# Exploring a minibinder against TusC, change by change

Our target was the sulfurtransferase complex subunit TusC from Pseudoalteromonas.

Target sequence: MSRKILVISNKSPFDGTTVKEALDVALIYAAIDQQVSWLFTGPAVLALKKDLNAQTLGIKDVFKQIKTLEIYDVDQVYACQSAITAFNLCSNSLAIDVEVKDQQAISLLIEQHDFVVTL

Starting binder sequence: SRIRRVLAKLRRIIRRLARLEGAGEDIEIVFDLMRGVARVMSPDDVRGLRDAARDELARNGRRMPPKERYILERMLRILEEWLAENN

Co-folded model of the target and the binder:
Amino acid sequence: MSRKILVISNKSPFDGTTVKEALDVALIYAAIDQQVSWLFTGPAVLALKKDLNAQTLGIKDVFKQIKTLEIYDVDQVYACQSAITAFNLCSNSLAIDVEVKDQQAISLLIEQHDFVVTL
Amino acid sequence: SRIRRVLAKLRRIIRRLARLEGAGEDIEIVFDLMRGVARVMSPDDVRGLRDAARDELARNGRRMPPKERYILERMLRILEEWLAENN
Repeated sequence: MSRKILVISNKSPFDGTTVKEALDVALIYAAIDQQVSWLFTGPAVLALKKDLNAQTLGIKDVFKQIKTLEIYDVDQVYACQSAITAFNLCSNSLAIDVEVKDQQAISLLIEQHDFVVTL
Repeated sequence: SRIRRVLAKLRRIIRRLARLEGAGEDIEIVFDLMRGVARVMSPDDVRGLRDAARDELARNGRRMPPKERYILERMLRILEEWLAENN
């Protein structure tokens, strides 16, 4: 039976591997027919910017894969509203369609999933 | 037939990737994904997926686009290798 899994990223994408590890978890569980959503909080929202130079960051495949998450049937991608504001992002500067959620909505998301994995 | 749903989802992923330009790196991502899938499934489920993929190739392999068939054959080999290493 499918379970609802929420992956939460809350660390900078510039530390080398953390966003890649979260991506791997999301893709693996989506492939085995789980309902996977991914929430970006804190500095992790920087991974969603359109114009990141992945080669400079040493994580080039991750941003390509984030742009193509629909191929892997990851259900929803969310971003924390306060993090978007804190890092001066706007919705049209993001590389993919992302649903922005305030703190109350994030609390509801967490309650609505069977498992939560923070990386 | 949970295993059949997993196979159907993997085939959708393969079809979408087969249409991407410059798919060499994307194909390696699928192979790494299959290794991860084998590690999180029970050995019985891995055997079931291997059997379902084998049956799909036997029944429909000739009608599959060659690129999709190649990727599915490589995924089957990955599952077989995993099972041999984890007897």

Every structure and binding effect described here was predicted by computer, and none was measured.

## 1. Arg12 to Val

We began in the binder's first helix, where Arg12 formed a salt bridge with the target's Asp73. Carrying Arg12 to Val, the binder was predicted to attach less firmly. It could no longer be placed reliably on the target, so we had no new contacts to inspect, but losing the charge pair was a plausible cause. The starting binder remained the template, meaning the best design so far.

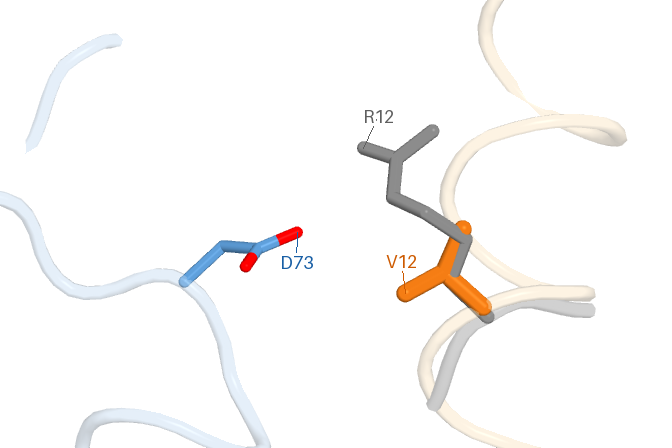
Arg12 to Val near target Asp73, laid onto the template's pose, with the old side chain gray, the new one orange and the target blue. The close-ups each come from a single predicted structure, whose polar contacts are dashed; some don't hold up in repeat predictions, and the text doesn't count them.

## 2. Val37 to Arg

Over in the second helix, the binder's Val37 rested against the target's Ile32. Applied to the template, Val37 to Arg disfavored predicted binding. Again, no trustworthy arrangement of the complex emerged. Presumably a long, charged side chain was a poor partner for that greasy spot, and we kept valine.

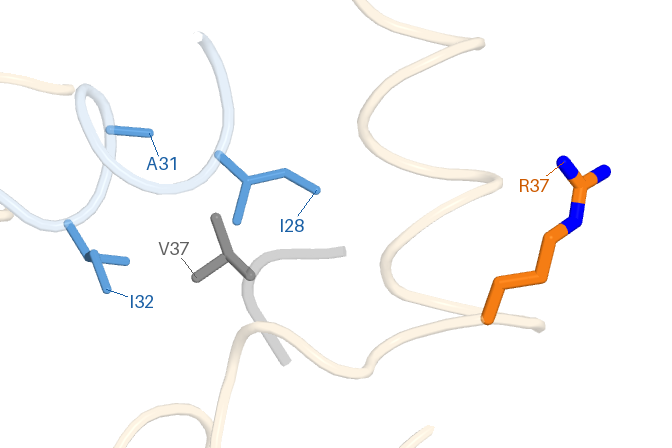
Val37 to Arg, laid onto the template's pose, with target Ile28, Ala31 and Ile32.

## 3. Leu20 to Val

Leu20 sat in a binder loop and touched the target's Ile71. After Leu20 to Val, the modelled interaction was essentially undisturbed in strength. The binder shifted, and the shorter valine found no lasting partner, which suggested that this loop contact was dispensable. The template stayed as it was.

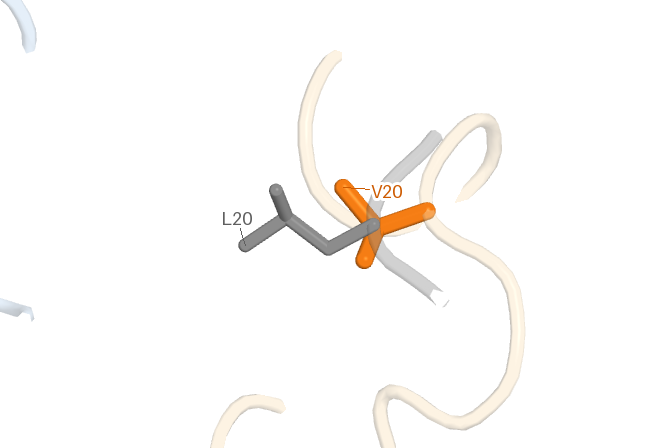
Leu20 to Val, with the old binder laid onto the new pose.

## 4. Asp26 to Glu

Next came Asp26, in the binder's second helix, which formed a salt bridge with the target's Lys64. Incorporating Asp26 to Glu was predicted to boost affinity greatly, and this design became the template.

So what did the glutamate touch? Nothing on the target, at least not consistently. The gains lay elsewhere: binder Lys9 added a hydrogen bond to the backbone of target Tyr72, binder Ile13 met target Ala31, and binder Leu33 met Tyr72. Perhaps giving up the old bridge let the helices settle more snugly, although the contacts did not establish that.

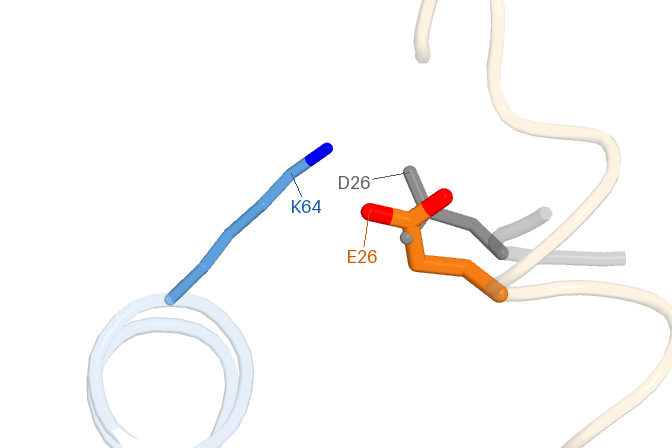
Asp26 to Glu, shown with target Lys64.

## 5. Lys9 to Arg

In the binder's first helix, Lys9 now hydrogen-bonded to the target backbone at Ala30 and Tyr72, and lay against Asp73 in a salt bridge. With Lys9 to Arg introduced, the binder's predicted affinity fell sharply.

Arginine kept those hydrogen bonds and added another to the backbone of Asp73, but the salt bridge disappeared. Nearby packing also rearranged, with binder Ile13 leaving target Ala31. Positive charge alone was apparently insufficient, and lysine's compact tip probably fitted where arginine's broad one could not. We kept lysine.

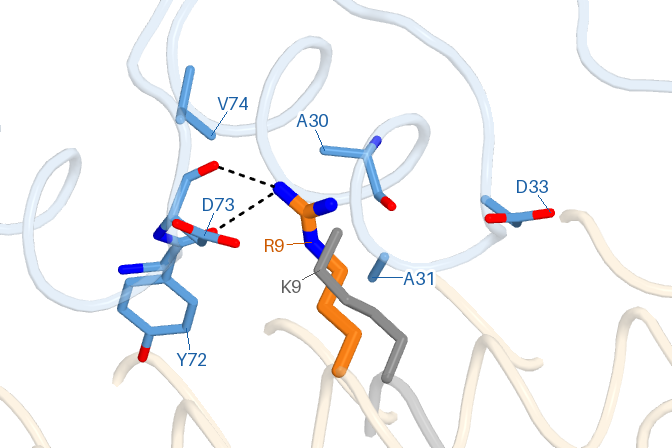
Lys9 to Arg among target Ala30, Ala31, Asp33, Tyr72, Asp73 and Val74.

## 6. Arg16 to His

Two turns along, the binder's Arg16 also paired with target Asp73, while leaning on Ile71 and hydrogen-bonding to its backbone. For binding to the target, Arg16 to His was computed to be highly detrimental. Histidine still touched Ile71, but both polar links vanished, and binder Ile13 and Leu17 lost some packing. Shorter and mostly uncharged, it likely lacked the reach and charge for the job, so arginine stayed.

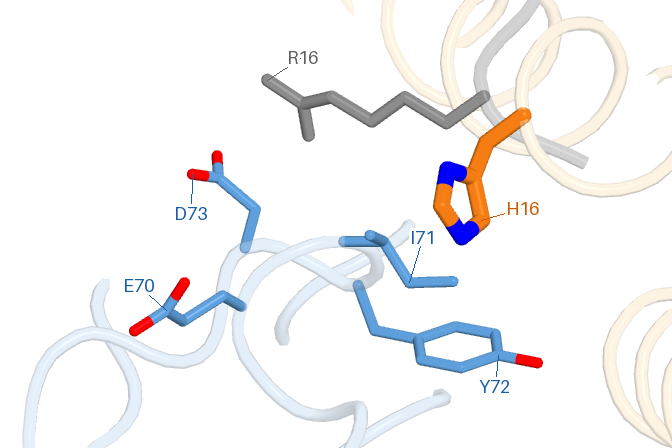
Arg16 to His beside target Glu70, Ile71, Tyr72 and Asp73.

## 7. Trp82 to Tyr

This change took us to the binder's fourth helix, where Trp82 had no persistent contact with the target. Carrying Trp82 to Tyr, the binder was expected to attach less firmly. Tyrosine had no such contact either, and binder Val37 even gained packing against target Ile28, so the interface did not explain the result. Tryptophan may have supported the binder's own fold, and it remained in the template.

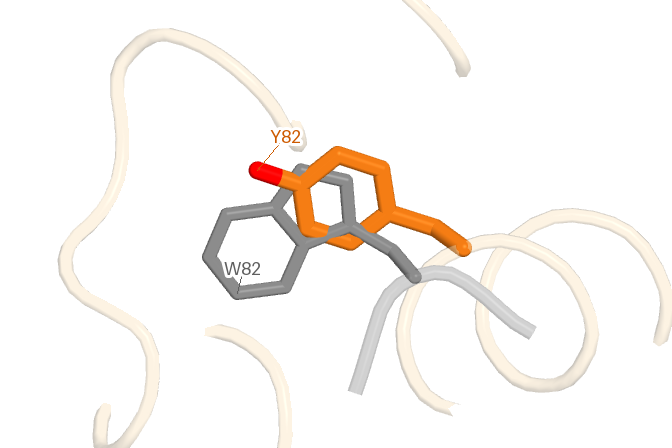
Trp82 to Tyr, with no target residue close enough to show.

## 8. Leu33 to Met

Back in the second helix, the binder's Leu33 nestled against the target's Leu27, Ile28 and Tyr72. Applied to the template, Leu33 to Met disfavored binding in the prediction. Methionine kept those partners and also reached target Ala31, as did binder Lys9, so lost contacts were not the explanation. One possibility was the cost of holding a more flexible side chain still. We set this design aside.

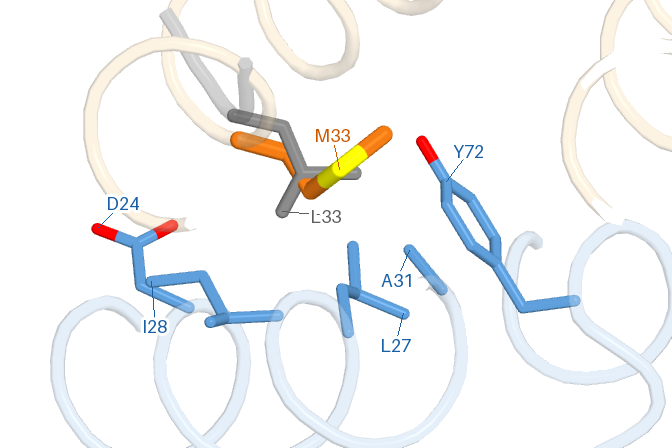
Leu33 to Met with target Asp24, Leu27, Ile28, Ala31 and Tyr72.

## 9. Val40 to Tyr

At the end of that helix, the binder's Val40 lay against the target's Ile28 and Tyr29. Due to Val40 to Tyr, the modelled interaction was severely undermined. The binder's position became too uncertain for us to read any contacts. A large aromatic ring may simply have been too much for a space that suited valine, and the change was dropped.

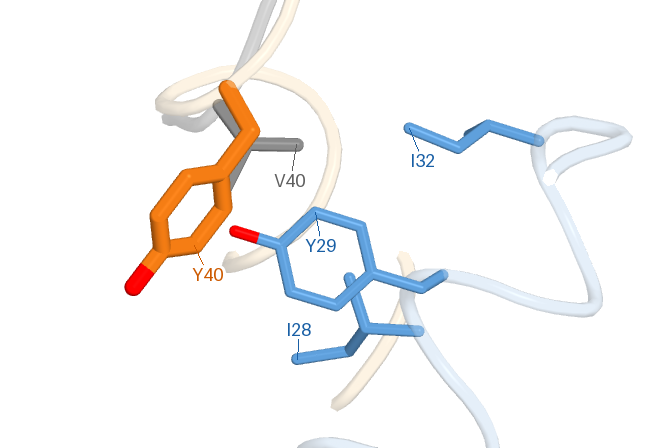
Val40 to Tyr near target Ile28, Tyr29 and Ile32.

## 10. Leu33 to Ile

We returned to the binder's Leu33, still in contact with target Leu27, Ile28 and Tyr72. Incorporating Leu33 to Ile boosted predicted affinity by a wide margin. This design, which also carried Glu26, became the template.

Isoleucine touched the very same residues, and the only addition was between binder Ile13 and target Ile71. That seemed little for so large an effect. Since leucine, methionine and isoleucine are all hydrophobic, shape was the likelier distinction, with branching near the backbone perhaps giving the neatest fit.

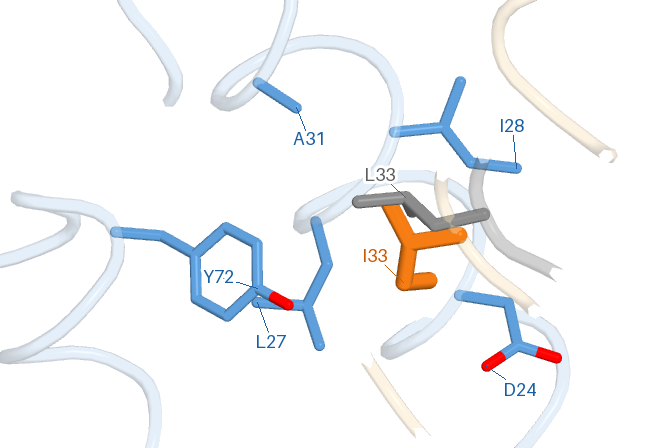
Leu33 to Ile with target Asp24, Leu27, Ile28, Ala31 and Tyr72.

## 11. Arg2 to Trp

Near the start of the first helix, the binder's Arg2 had no regular partner on the target. With Arg2 to Trp introduced, computed affinity held roughly steady. Yet tryptophan both leaned on target Ile32 and hydrogen-bonded to its backbone. Extra contacts at the rim apparently bought little, and the template was unchanged.

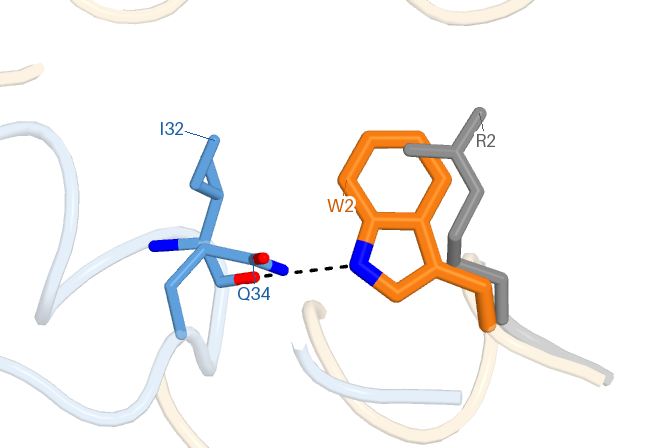
Arg2 to Trp beside target Ile32 and Gln34.

## 12. Lys9 to Phe

The binder's Lys9 still held the target backbone at Ala30 and Tyr72, touched Asp33, and formed its salt bridge with Asp73. For predicted binding, Lys9 to Phe was strongly detrimental. The binder adopted a different pose, with the ring against target Leu27 and Ile28. Phenylalanine offered neither charge nor side-chain hydrogen bonds, so it had probably removed an anchor for the original arrangement. Lysine stayed.

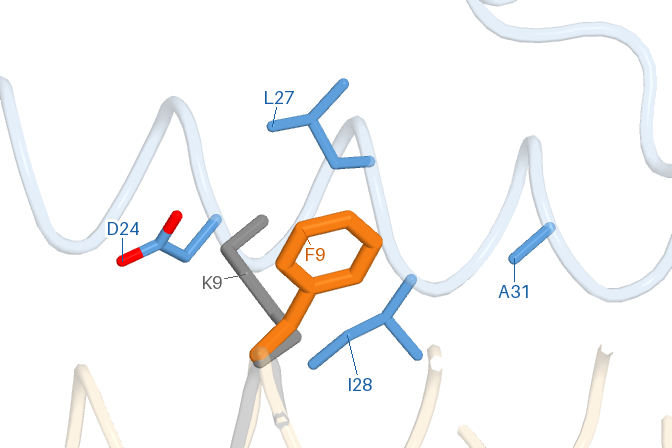
Lys9 to Phe, with the old binder laid onto the new pose, near target Asp24, Leu27, Ile28 and Ala31.

## 13. Arg4 to Pro

The binder's Arg4, early in the first helix, made no sustained contact with the target. Carrying Arg4 to Pro, the binder was predicted to attach with about equal firmness. Proline did not engage the target either. It usually disrupts helices, but was perhaps tolerated so near the start of the chain. We did not carry it forward.

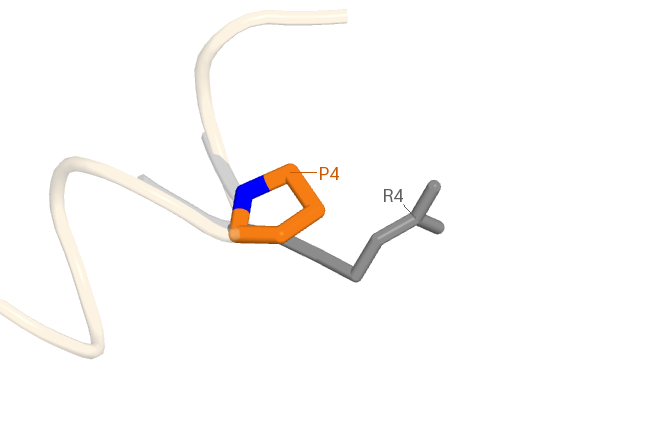
Arg4 to Pro, with no target residue near enough to draw.

## 14. Arg16 to Phe

We came back to the binder's Arg16, with its salt bridge to target Asp73 and its packing and backbone hydrogen bond at Ile71. Applied to the template, Arg16 to Phe heavily disfavored modelled binding.

Like histidine, phenylalanine kept only the packing on Ile71. Binder Ile13 and Leu17 again lost contacts, and binder Glu25 lost its salt bridge to target Lys64. Both rings thus suggested that this position depended on arginine's polar links, and we retained it.

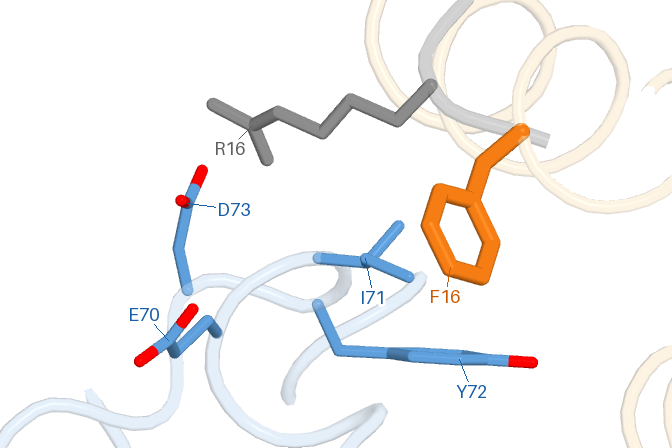
Arg16 to Phe beside target Glu70, Ile71, Tyr72 and Asp73.

## 15. Glu25 to Lys

In the template's second helix, Glu25 lay against the target's Lys64 and paired with its charge. After Glu25 to Lys, the predicted strength of the interaction was largely undisturbed. The new lysine formed a salt bridge with target Asp61 instead, so one charge pair plausibly stood in for the other. The template kept glutamate.

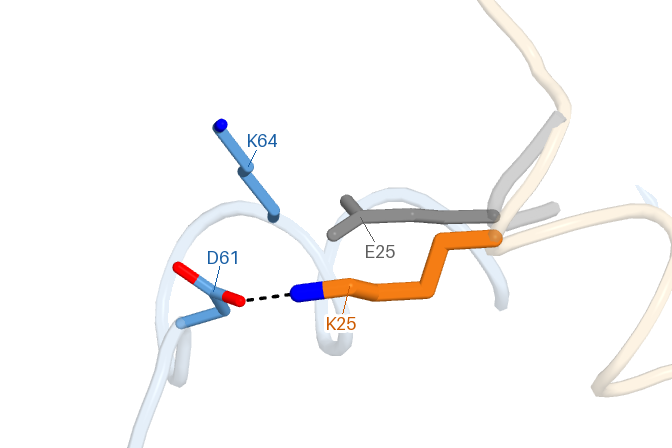
Glu25 to Lys with target Asp61 and Lys64.

## 16. Ile13 to Tyr

Ile13, in the binder's first helix, fitted against the target's Ala31, Ile71 and Tyr72. Incorporating Ile13 to Tyr was expected to reduce affinity.

Tyrosine traded Ile71 for target Asp73 and hydrogen-bonded to the backbone of Tyr72. Meanwhile, binder Lys9 lost its own bond to that backbone and its packing on Asp73, although it gained a salt bridge with target Asp33. The larger ring seemed to compete with its neighbor for the same site, and isoleucine stayed.

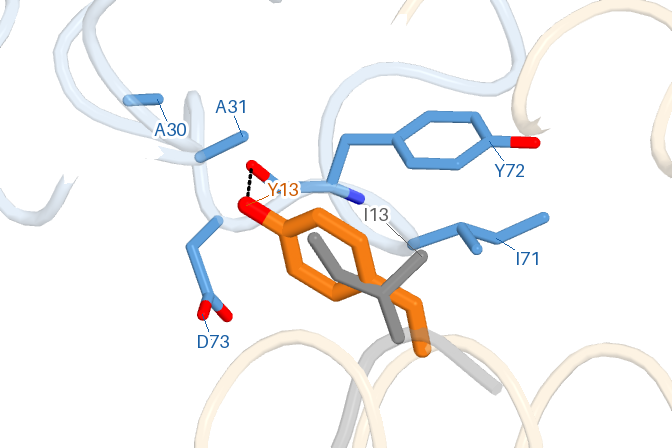
Ile13 to Tyr among target Ala30, Ala31, Ile71, Tyr72 and Asp73.

## What this target wanted from a binder

The best design in the series was design 10, which combined Asp26 to Glu with Leu33 to Ile. Its predicted binding was far better than that of the starting binder, and its interface was modelled with confidence.

Final binder sequence: SRIRRVLAKLRRIIRRLARLEGAGEEIEIVFDIMRGVARVMSPDDVRGLRDAARDELARNGRRMPPKERYILERMLRILEEWLAENN

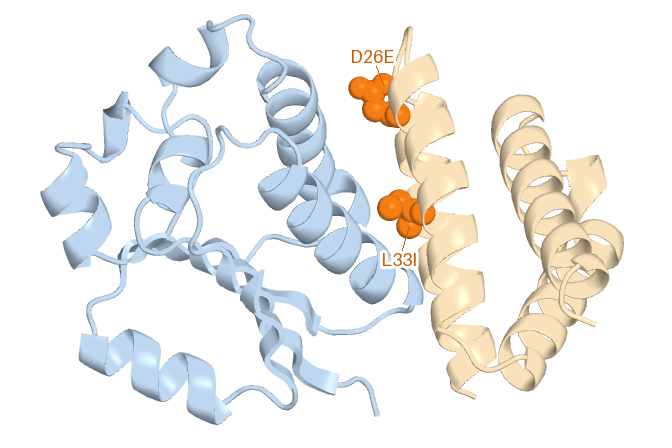
The whole final complex, with the target pale blue, the binder pale orange, and the changed side chains, Glu26 and Ile33, as orange spheres.

So what should we take away? On the binder's first helix, the predictions favored positive side chains around the target's Asp73: lysine at 9 and arginine at 12 and 16. Lys9 and Arg16 also gripped the target backbone, and every replacement tried for them was very costly, even arginine for lysine.

Alongside that polar cluster, the predictions favored modestly sized, branched hydrophobic residues. The binder's Ile13, Ile33, Val37 and Val40 covered the surface formed by the target's Leu27, Ile28, Ala31, Ile32, Ile71 and Tyr72. At binder position 33, isoleucine outranked leucine, which outranked methionine. At 26, glutamate was much preferred to aspartate, apparently for indirect reasons.

The changes tried at binder positions 2, 4, 20 and 25 made little difference. What the predictions advised against was stripping away the charges facing target Asp73, putting arginine at binder position 37, or putting a bulky tyrosine at 13 or 40. They also favored keeping the binder's Trp82 over tyrosine, even though it lay away from the target.